Engineer: What surface does this minibinder cover on its target, a DUF3558 domain-containing protein from Amycolatopsis?

Target: MRGRACTALLAGLLLLASCARVEPGAAVFPPGAQPVTKGPFEDPCVLLSEEQLAELGLAAGEFTEANPKQRVPQGCDFRSADPDLNDNTLTLVISDEMSIAEYRGIDTPPDEEFELAGRTWGRYVGVFGEEACHLMLPLGESSFVALLSLNLTDKAKACDLPKVAAPMVGENLP

Starting binder: MRKLTLEEFRKKYGSSDVRALIQLLDILKNNKDSLSSKQYKKAQALKKKIAEENPVDIKEIEEEIEQ

Structure prediction before any mutation:
Amino acid sequence: MRGRACTALLAGLLLLASCARVEPGAAVFPPGAQPVTKGPFEDPCVLLSEEQLAELGLAAGEFTEANPKQRVPQGCDFRSADPDLNDNTLTLVISDEMSIAEYRGIDTPPDEEFELAGRTWGRYVGVFGEEACHLMLPLGESSFVALLSLNLTDKAKACDLPKVAAPMVGENLP
Amino acid sequence: MRKLTLEEFRKKYGSSDVRALIQLLDILKNNKDSLSSKQYKKAQALKKKIAEENPVDIKEIEEEIEQ
């Protein structure tokens, strides 16, 4: 693309930093680390790729802002791609500012543990009982990712979707 | 028994259950046309159960979701 396309790229992104080589005499550098996308703590929706969403039967995610008053980290809401199967929703929350115990407001072990693709996820039963599946993974002392699903059809299946999604989320964690 | 504020609910059950409550109310408000009659009745029953067992001010939460 000629100079006009280069100018457009320069105006829209950090292209000034990366394409600033447009000054004469600069070579093209194909560095392996030229991130143009936000990380998962800025955009949690990247934790499931388009291909993974298709495998899960989910539509593109909707970003949810943090709620500092209620101490709810930012996340992503994924709805079913099939409107006739709207009991397949998944909420994802991620934080580098709080522990699972702080998020839950109590420091008790998980009610159940699942070994999923080399990571140990904990299920925690909250006020919604078996109708909600809270599946959470510590990422550090004050960092975690959590998956939440409500089953509006069969509570025995509340964890089915989170358990399939968890290893996929794990592949995309930094 | 008086209704709990959302803050009192959070202190009792944690932010994780606040998030679950927000999701339920969002589904009822913004996804109702996508739910079958059975799913809608289940979601309403769950909302009623939570409100009766832990009389939280659902109206306050619904207003926050509306923005």

Analyst: Its helices cover a face of strands bordered by loops and short helices, including the target's hydrophobic Val127, Phe128, Leu148 and Leu150 and charged Asp77, Arg79 and Glu131. All structures and binding effects here are computed, not measured. Each trial is compared with the template, the best design so far.

Engineer: Does the replacement Ala20Ile make this binder stickier to the target?

Analyst: No, it is predicted to be less sticky. Alanine rests against the target's Phe128 and Leu148; isoleucine also reaches Ala132, but the binder's Leu6 and Ser15 lose contact with target Gln70. The extra bulk may shift how the binder sits.

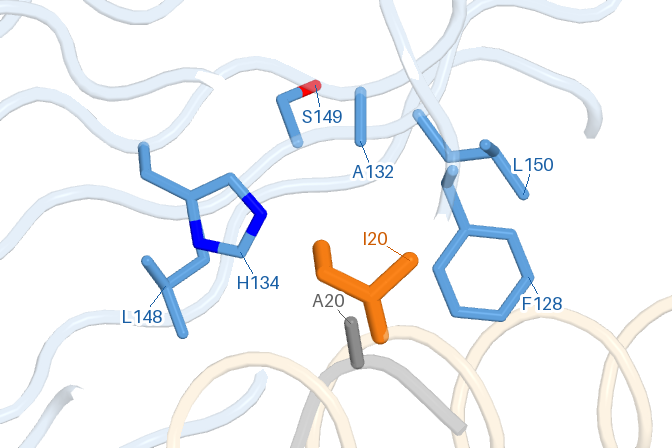
Ala20Ile, with the old side chain gray, the new one orange, and target residues including Phe128, Ala132 and Leu148 blue. In every panel, a dashed line is a polar contact in that particular model; the description keeps to bonds found in a majority of the models.

Engineer: Which direction does binding move with Asp17Trp and Ala20Trp?

Analyst: Sharply downward, in the prediction. Trp20 touches more of the target than alanine does, but Trp17 gives up aspartate's hydrogen bonds to target His134 and the Val127 backbone. Lost bonds, crowding or both could be responsible.

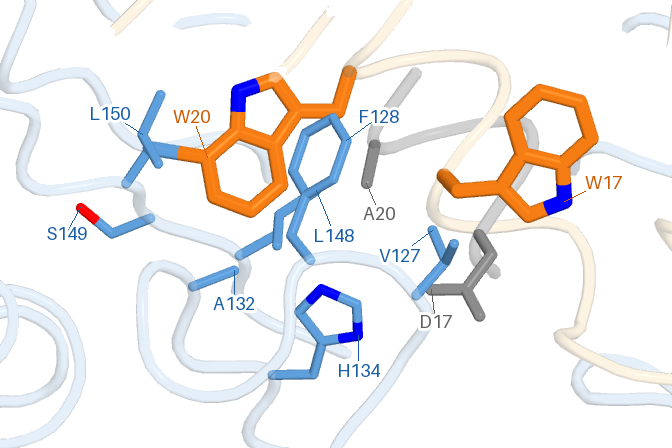
Asp17Trp and Ala20Trp near target Val127, Phe128 and His134.

Engineer: Compare the variant carrying Arg19Tyr and Asn54Asp with the template: which binds more tightly?

Analyst: The template does, as modelled. Tyr19 gains backbone hydrogen bonds to target Pro73 and Gly75 but forfeits arginine's salt bridge with Asp77. Binder position 54 loses its faint contact with target Val127. The missing charge pair is a plausible cause, though neither replacement is isolated.

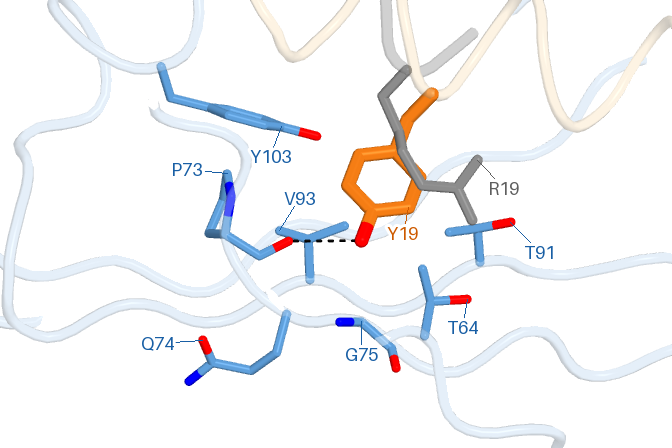
Arg19Tyr near target Pro73, Gly75 and Tyr103.

Engineer: Does Ser15Ala make the binder stickier?

Analyst: No, it is predicted to be about equally sticky. Serine's hydrogen bonds to the backbone of target Gln70 and Arg71 disappear, while the backbone bond to Tyr103 survives. The hydroxyl seems dispensable, but without a gain the template stays.

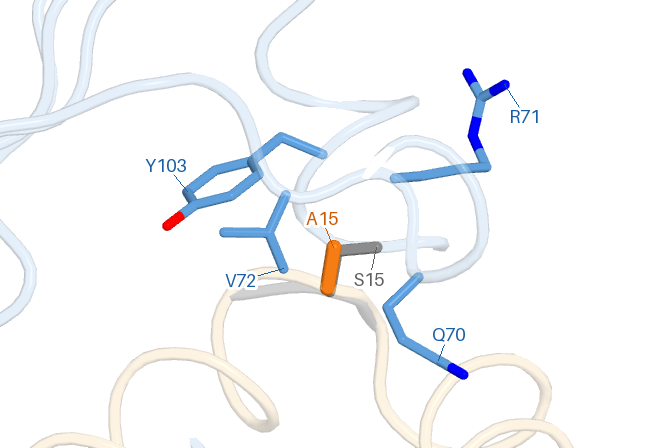
Ser15Ala near target Gln70, Arg71 and Tyr103.

Engineer: Which way does binding move with Asn31Asp?

Analyst: Nowhere; predicted binding stays flat. A hydrogen bond to target Arg79 becomes a salt bridge. The cost of stripping water from the new charge may offset its attraction.

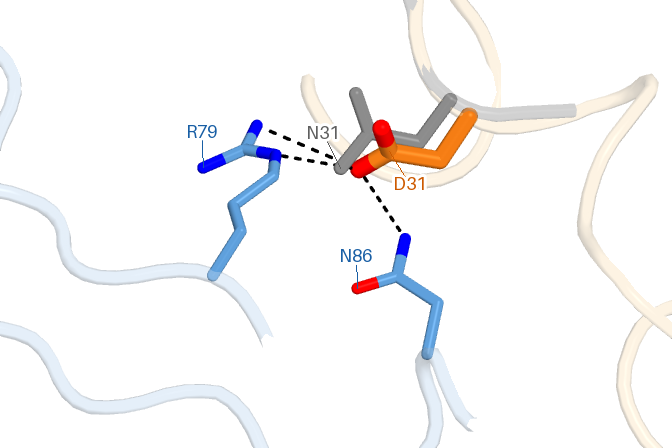
Asn31Asp near target Arg79 and Asn86.

Engineer: Which binds more tightly, the template or the variant with Glu7Ile and Lys42Arg?

Analyst: Neither; the predictions look equivalent. Position 7 goes from grazing target Gln70 to resting on Lys69. Arg42 preserves lysine's salt bridge with target Glu131 and contact with Leu152, and also reaches Lys155, so its role changes little.

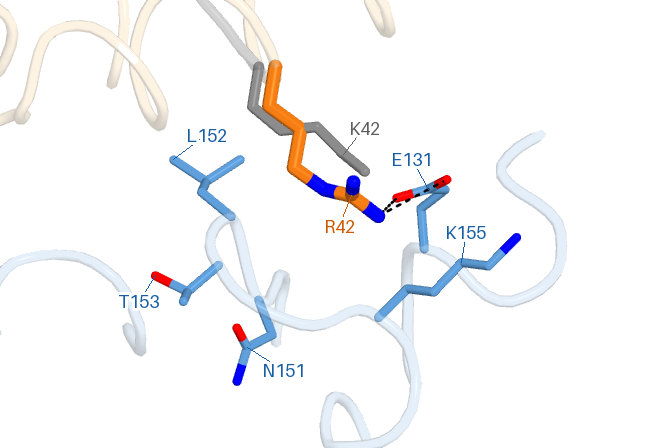
Lys42Arg near target Glu131, Leu152 and Lys155.

Engineer: Is the binder stickier with Ser15Asp?

Analyst: No, far less sticky by prediction. Aspartate loses serine's bonds to the backbone of target Gln70 and Arg71, and the binder's Leu6 and Val18 come away from Gln70. A larger, charged group that cannot donate hydrogen bonds probably fits poorly against that backbone.

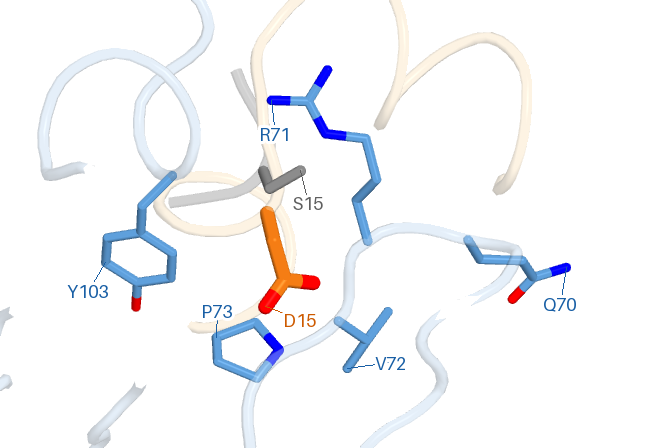
Ser15Asp near target Gln70, Arg71 and Val72.

Engineer: Where does binding go with Ser15Lys?

Analyst: Downward, as computed. Lysine reaches target Met98 but also loses serine's side-chain bonds, and binder Arg19 leaves target Val72. Since alanine is tolerated, added size or charge is a likelier problem than the missing hydroxyl.

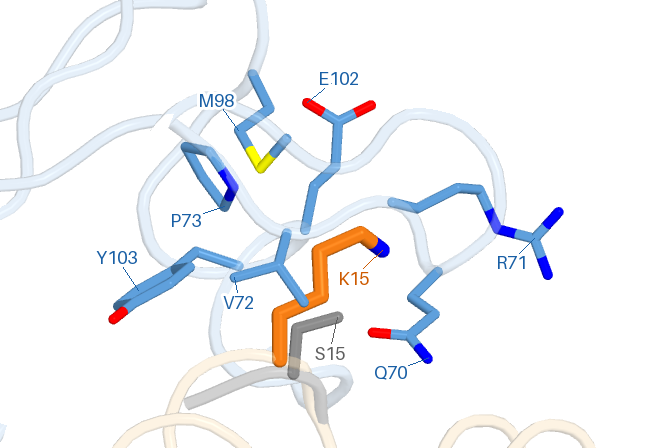
Ser15Lys near target Arg71, Met98 and Tyr103.

Engineer: Compare Arg10Thr with the template: which holds the target more tightly?

Analyst: Neither, according to the predictions. Threonine lies against target Gln70 as arginine does, suggesting that this contact needs neither a long side chain nor a positive charge.

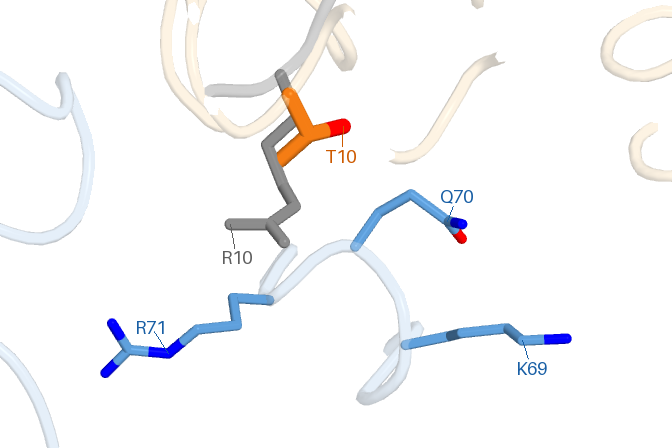
Arg10Thr near target Lys69, Gln70 and Arg71.

Engineer: Does Asp17Glu make the binder stickier?

Analyst: Yes, it is predicted to be stickier, and this variant becomes the template. Glutamate keeps aspartate's hydrogen bonds to target His134 and the Val127 backbone. Elsewhere, binder Gln39 bonds to the target's Asp87 backbone, and binder Lys42 gains a bond to the Thr153 backbone and a salt bridge with Asp154. The extra methylene may let the binder settle better while keeping its polar anchor.

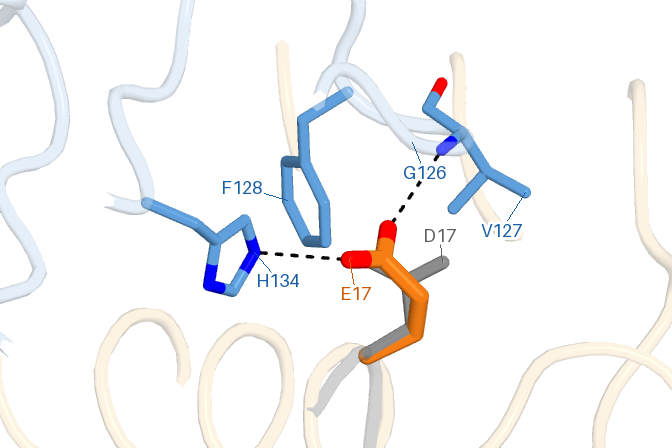
Asp17Glu near target Gly126, Val127 and His134.

Engineer: Which direction does binding take with Ala20Met and Leu21Met?

Analyst: Downward, in the model. Met21 touches target Phe128 as leucine does, while Met20 extends beyond alanine's reach to Ala132, His134 and Leu150. The new bonds to target Asp87 and Thr153 vanish. Bulk at position 20 is again a suspect, though Met21 may contribute.

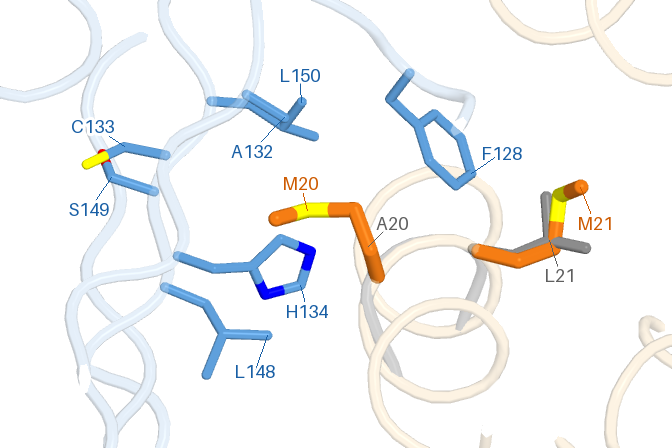
Ala20Met and Leu21Met near target Phe128, His134 and Leu148.

Engineer: Between the template and the variant with Arg10Ser and Ser16Tyr, which binds more tightly?

Analyst: The template is expected to. Ser10 stays on target Gln70 and adds a bond to its backbone. Tyr16 keeps serine's contacts with target Tyr103 and Arg104 and adds His134 and Met136. Binder Gln39 loses its bond to target Asp87, but the contacts give no clear explanation.

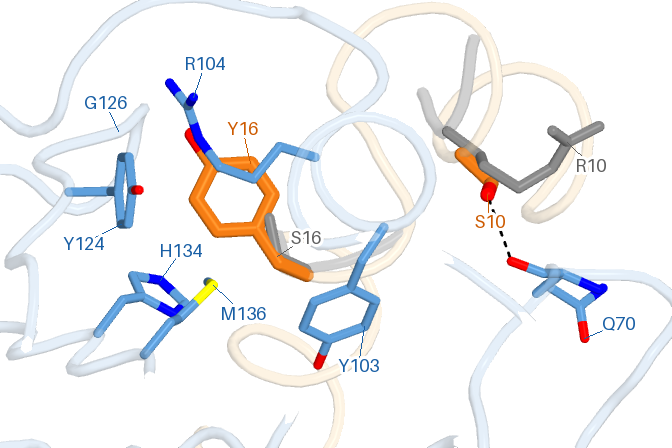
Arg10Ser and Ser16Tyr near target Gln70, Tyr103 and Met136.

Engineer: Does Arg10Met give a stickier binder?

Analyst: No, a less sticky one, as modelled. Methionine keeps the contact with target Gln70 and removes a positive charge near Arg71, which sounds helpful. Nothing local explains the decline, although the bonds to target Asp87 and Thr153 are lost.

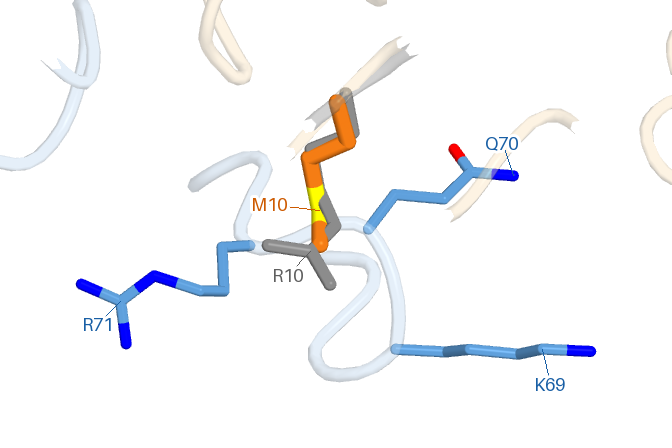
Arg10Met near target Lys69, Gln70 and Arg71.

Engineer: Which way does binding move with Leu6Ser and Asn30Gln?

Analyst: The prediction points downward. Ser6 trades leucine's packing against target Gln70 for a hydrogen bond, and Gln30 bonds to target Arg79, which asparagine only brushes. Those polar gains may not repay lost packing, including that of binder Gln39 against target Leu152.

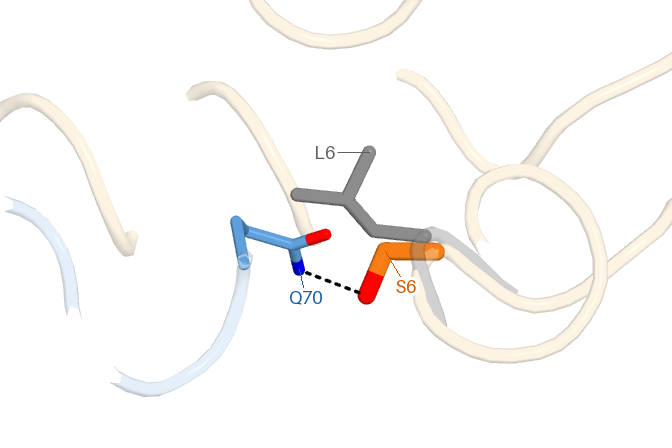
Leu6Ser near target Gln70.

Engineer: Compare Ala20Arg plus Leu24Asn with the template: which binds more tightly?

Analyst: The template, by a wide predicted margin. Arginine puts a long, charged side chain in alanine's place beside target Phe128 and Leu148. Asn24 gives up most of leucine's contact with target Phe128 and Leu150. Both plausibly suit this hydrophobic patch poorly.

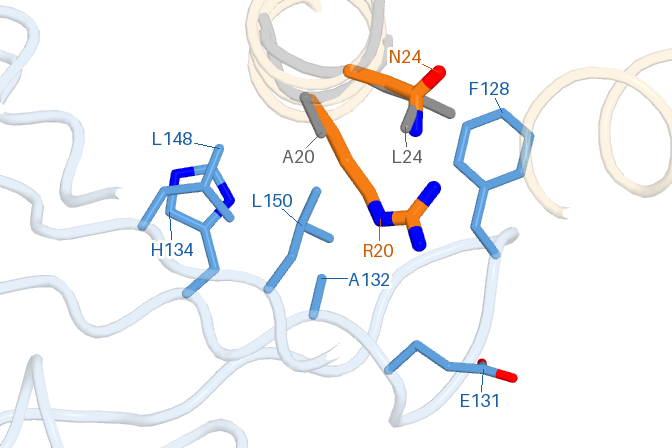
Ala20Arg and Leu24Asn near target Phe128, Leu148 and Leu150.

Engineer: Is the binder stickier with Ala43Trp?

Analyst: No, it is computed to be less sticky. Alanine only skims target Leu152, whereas tryptophan lies against Asp87, Leu150 and Leu152. However, binder Leu24 loses contact with Leu150, and binder Gln39 with Asp87 and Leu152, so the ring seems to displace existing interactions.

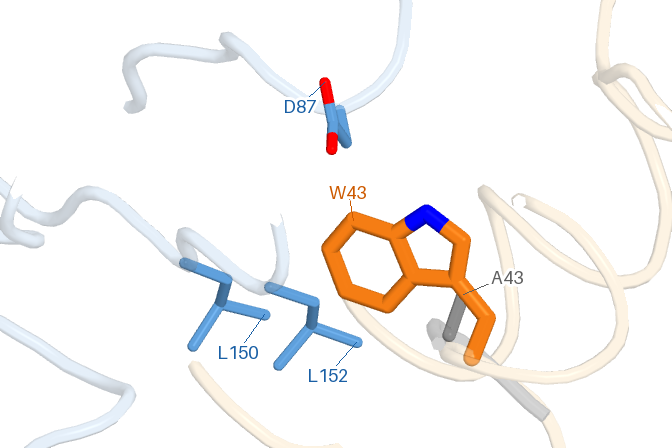
Ala43Trp near target Asp87, Leu150 and Leu152.

Engineer: Where does binding go with Leu21Ile and Leu46Ser?

Analyst: Downward, by prediction. Ile21 retains the contact with target Phe128, while Ser46 swaps leucine's packing against target Glu131 for a hydrogen bond. A bond that competes with water may be a poor trade, though isoleucine's branching could also matter.

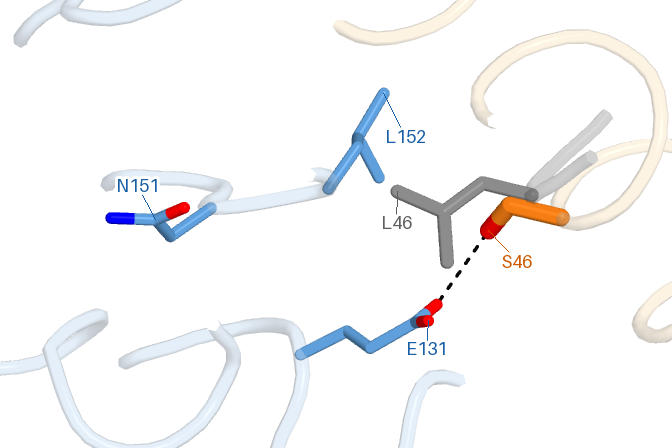
Leu46Ser near target Glu131, Asn151 and Leu152.

Engineer: Which binds more tightly, the template or the variant with Arg19Lys and Asn54Phe?

Analyst: The variant is predicted to, and it becomes the template. Lys19 keeps arginine's salt bridge with target Asp77 and contacts with Val72 and Val93, though it leaves Thr91. Phe54 settles against target Val127, which asparagine hardly reaches. Covering that hydrophobic side chain could help, but neither replacement can be credited alone.

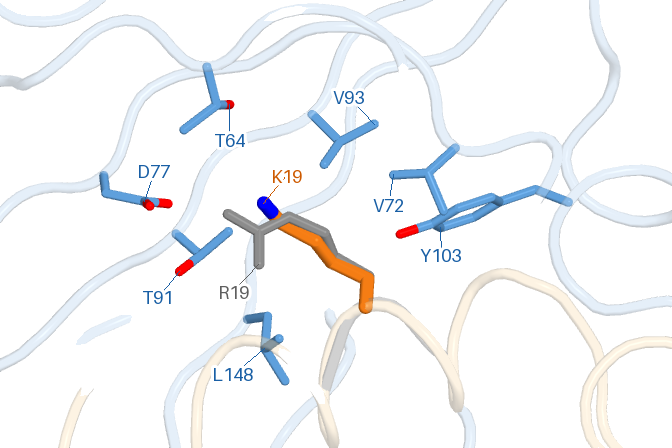
Arg19Lys near target Val72, Asp77 and Val93.

Engineer: Which design is best overall?

Analyst: The one carrying Asp17Glu, Arg19Lys and Asn54Phe. Its interface is confidently modelled, and its predicted binding is far better than the starting design's.

Final binder: MRKLTLEEFRKKYGSSEVKALIQLLDILKNNKDSLSSKQYKKAQALKKKIAEEFPVDIKEIEEEIEQ

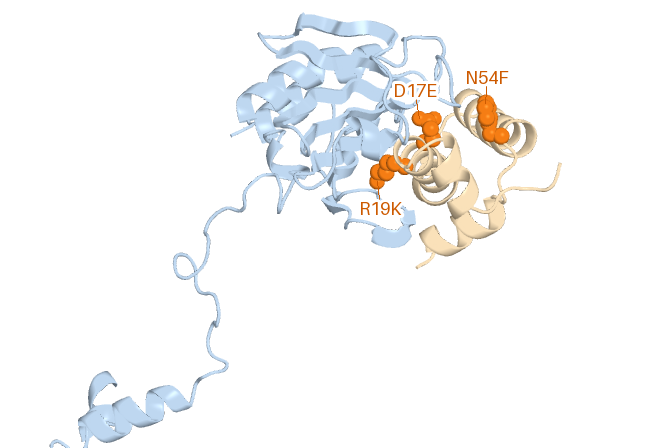
The final complex, with the target pale blue, the binder pale orange, and Asp17Glu, Arg19Lys and Asn54Phe as orange spheres.

Engineer: What does this target want from a binder?

Analyst: The predictions favor an interface centered on the binder's second helix. They prefer glutamate at 17, bonding to target His134 and the Val127 backbone, and appear to want a positive charge at 19 facing target Asp77. Position 15 does best small and neutral, and position 20 as alanine.

Around that center, the favored design covers the target's Val127, Phe128 and Leu150 with its own Leu21, Leu24, Leu46, Ile50 and Phe54. At the edges, binder Leu6 rests on target Gln70, and binder Lys42 pairs with target Glu131 and Asp154.

The predictions argue against charge at 15, extra bulk at 20 and tryptophan at 43. Less certainly, because those replacements come in pairs, they discourage polar substitutes for the leucines at 6, 24 and 46. A side chain that touches more of this target often fares worse when the rest of the binder loses contacts in exchange.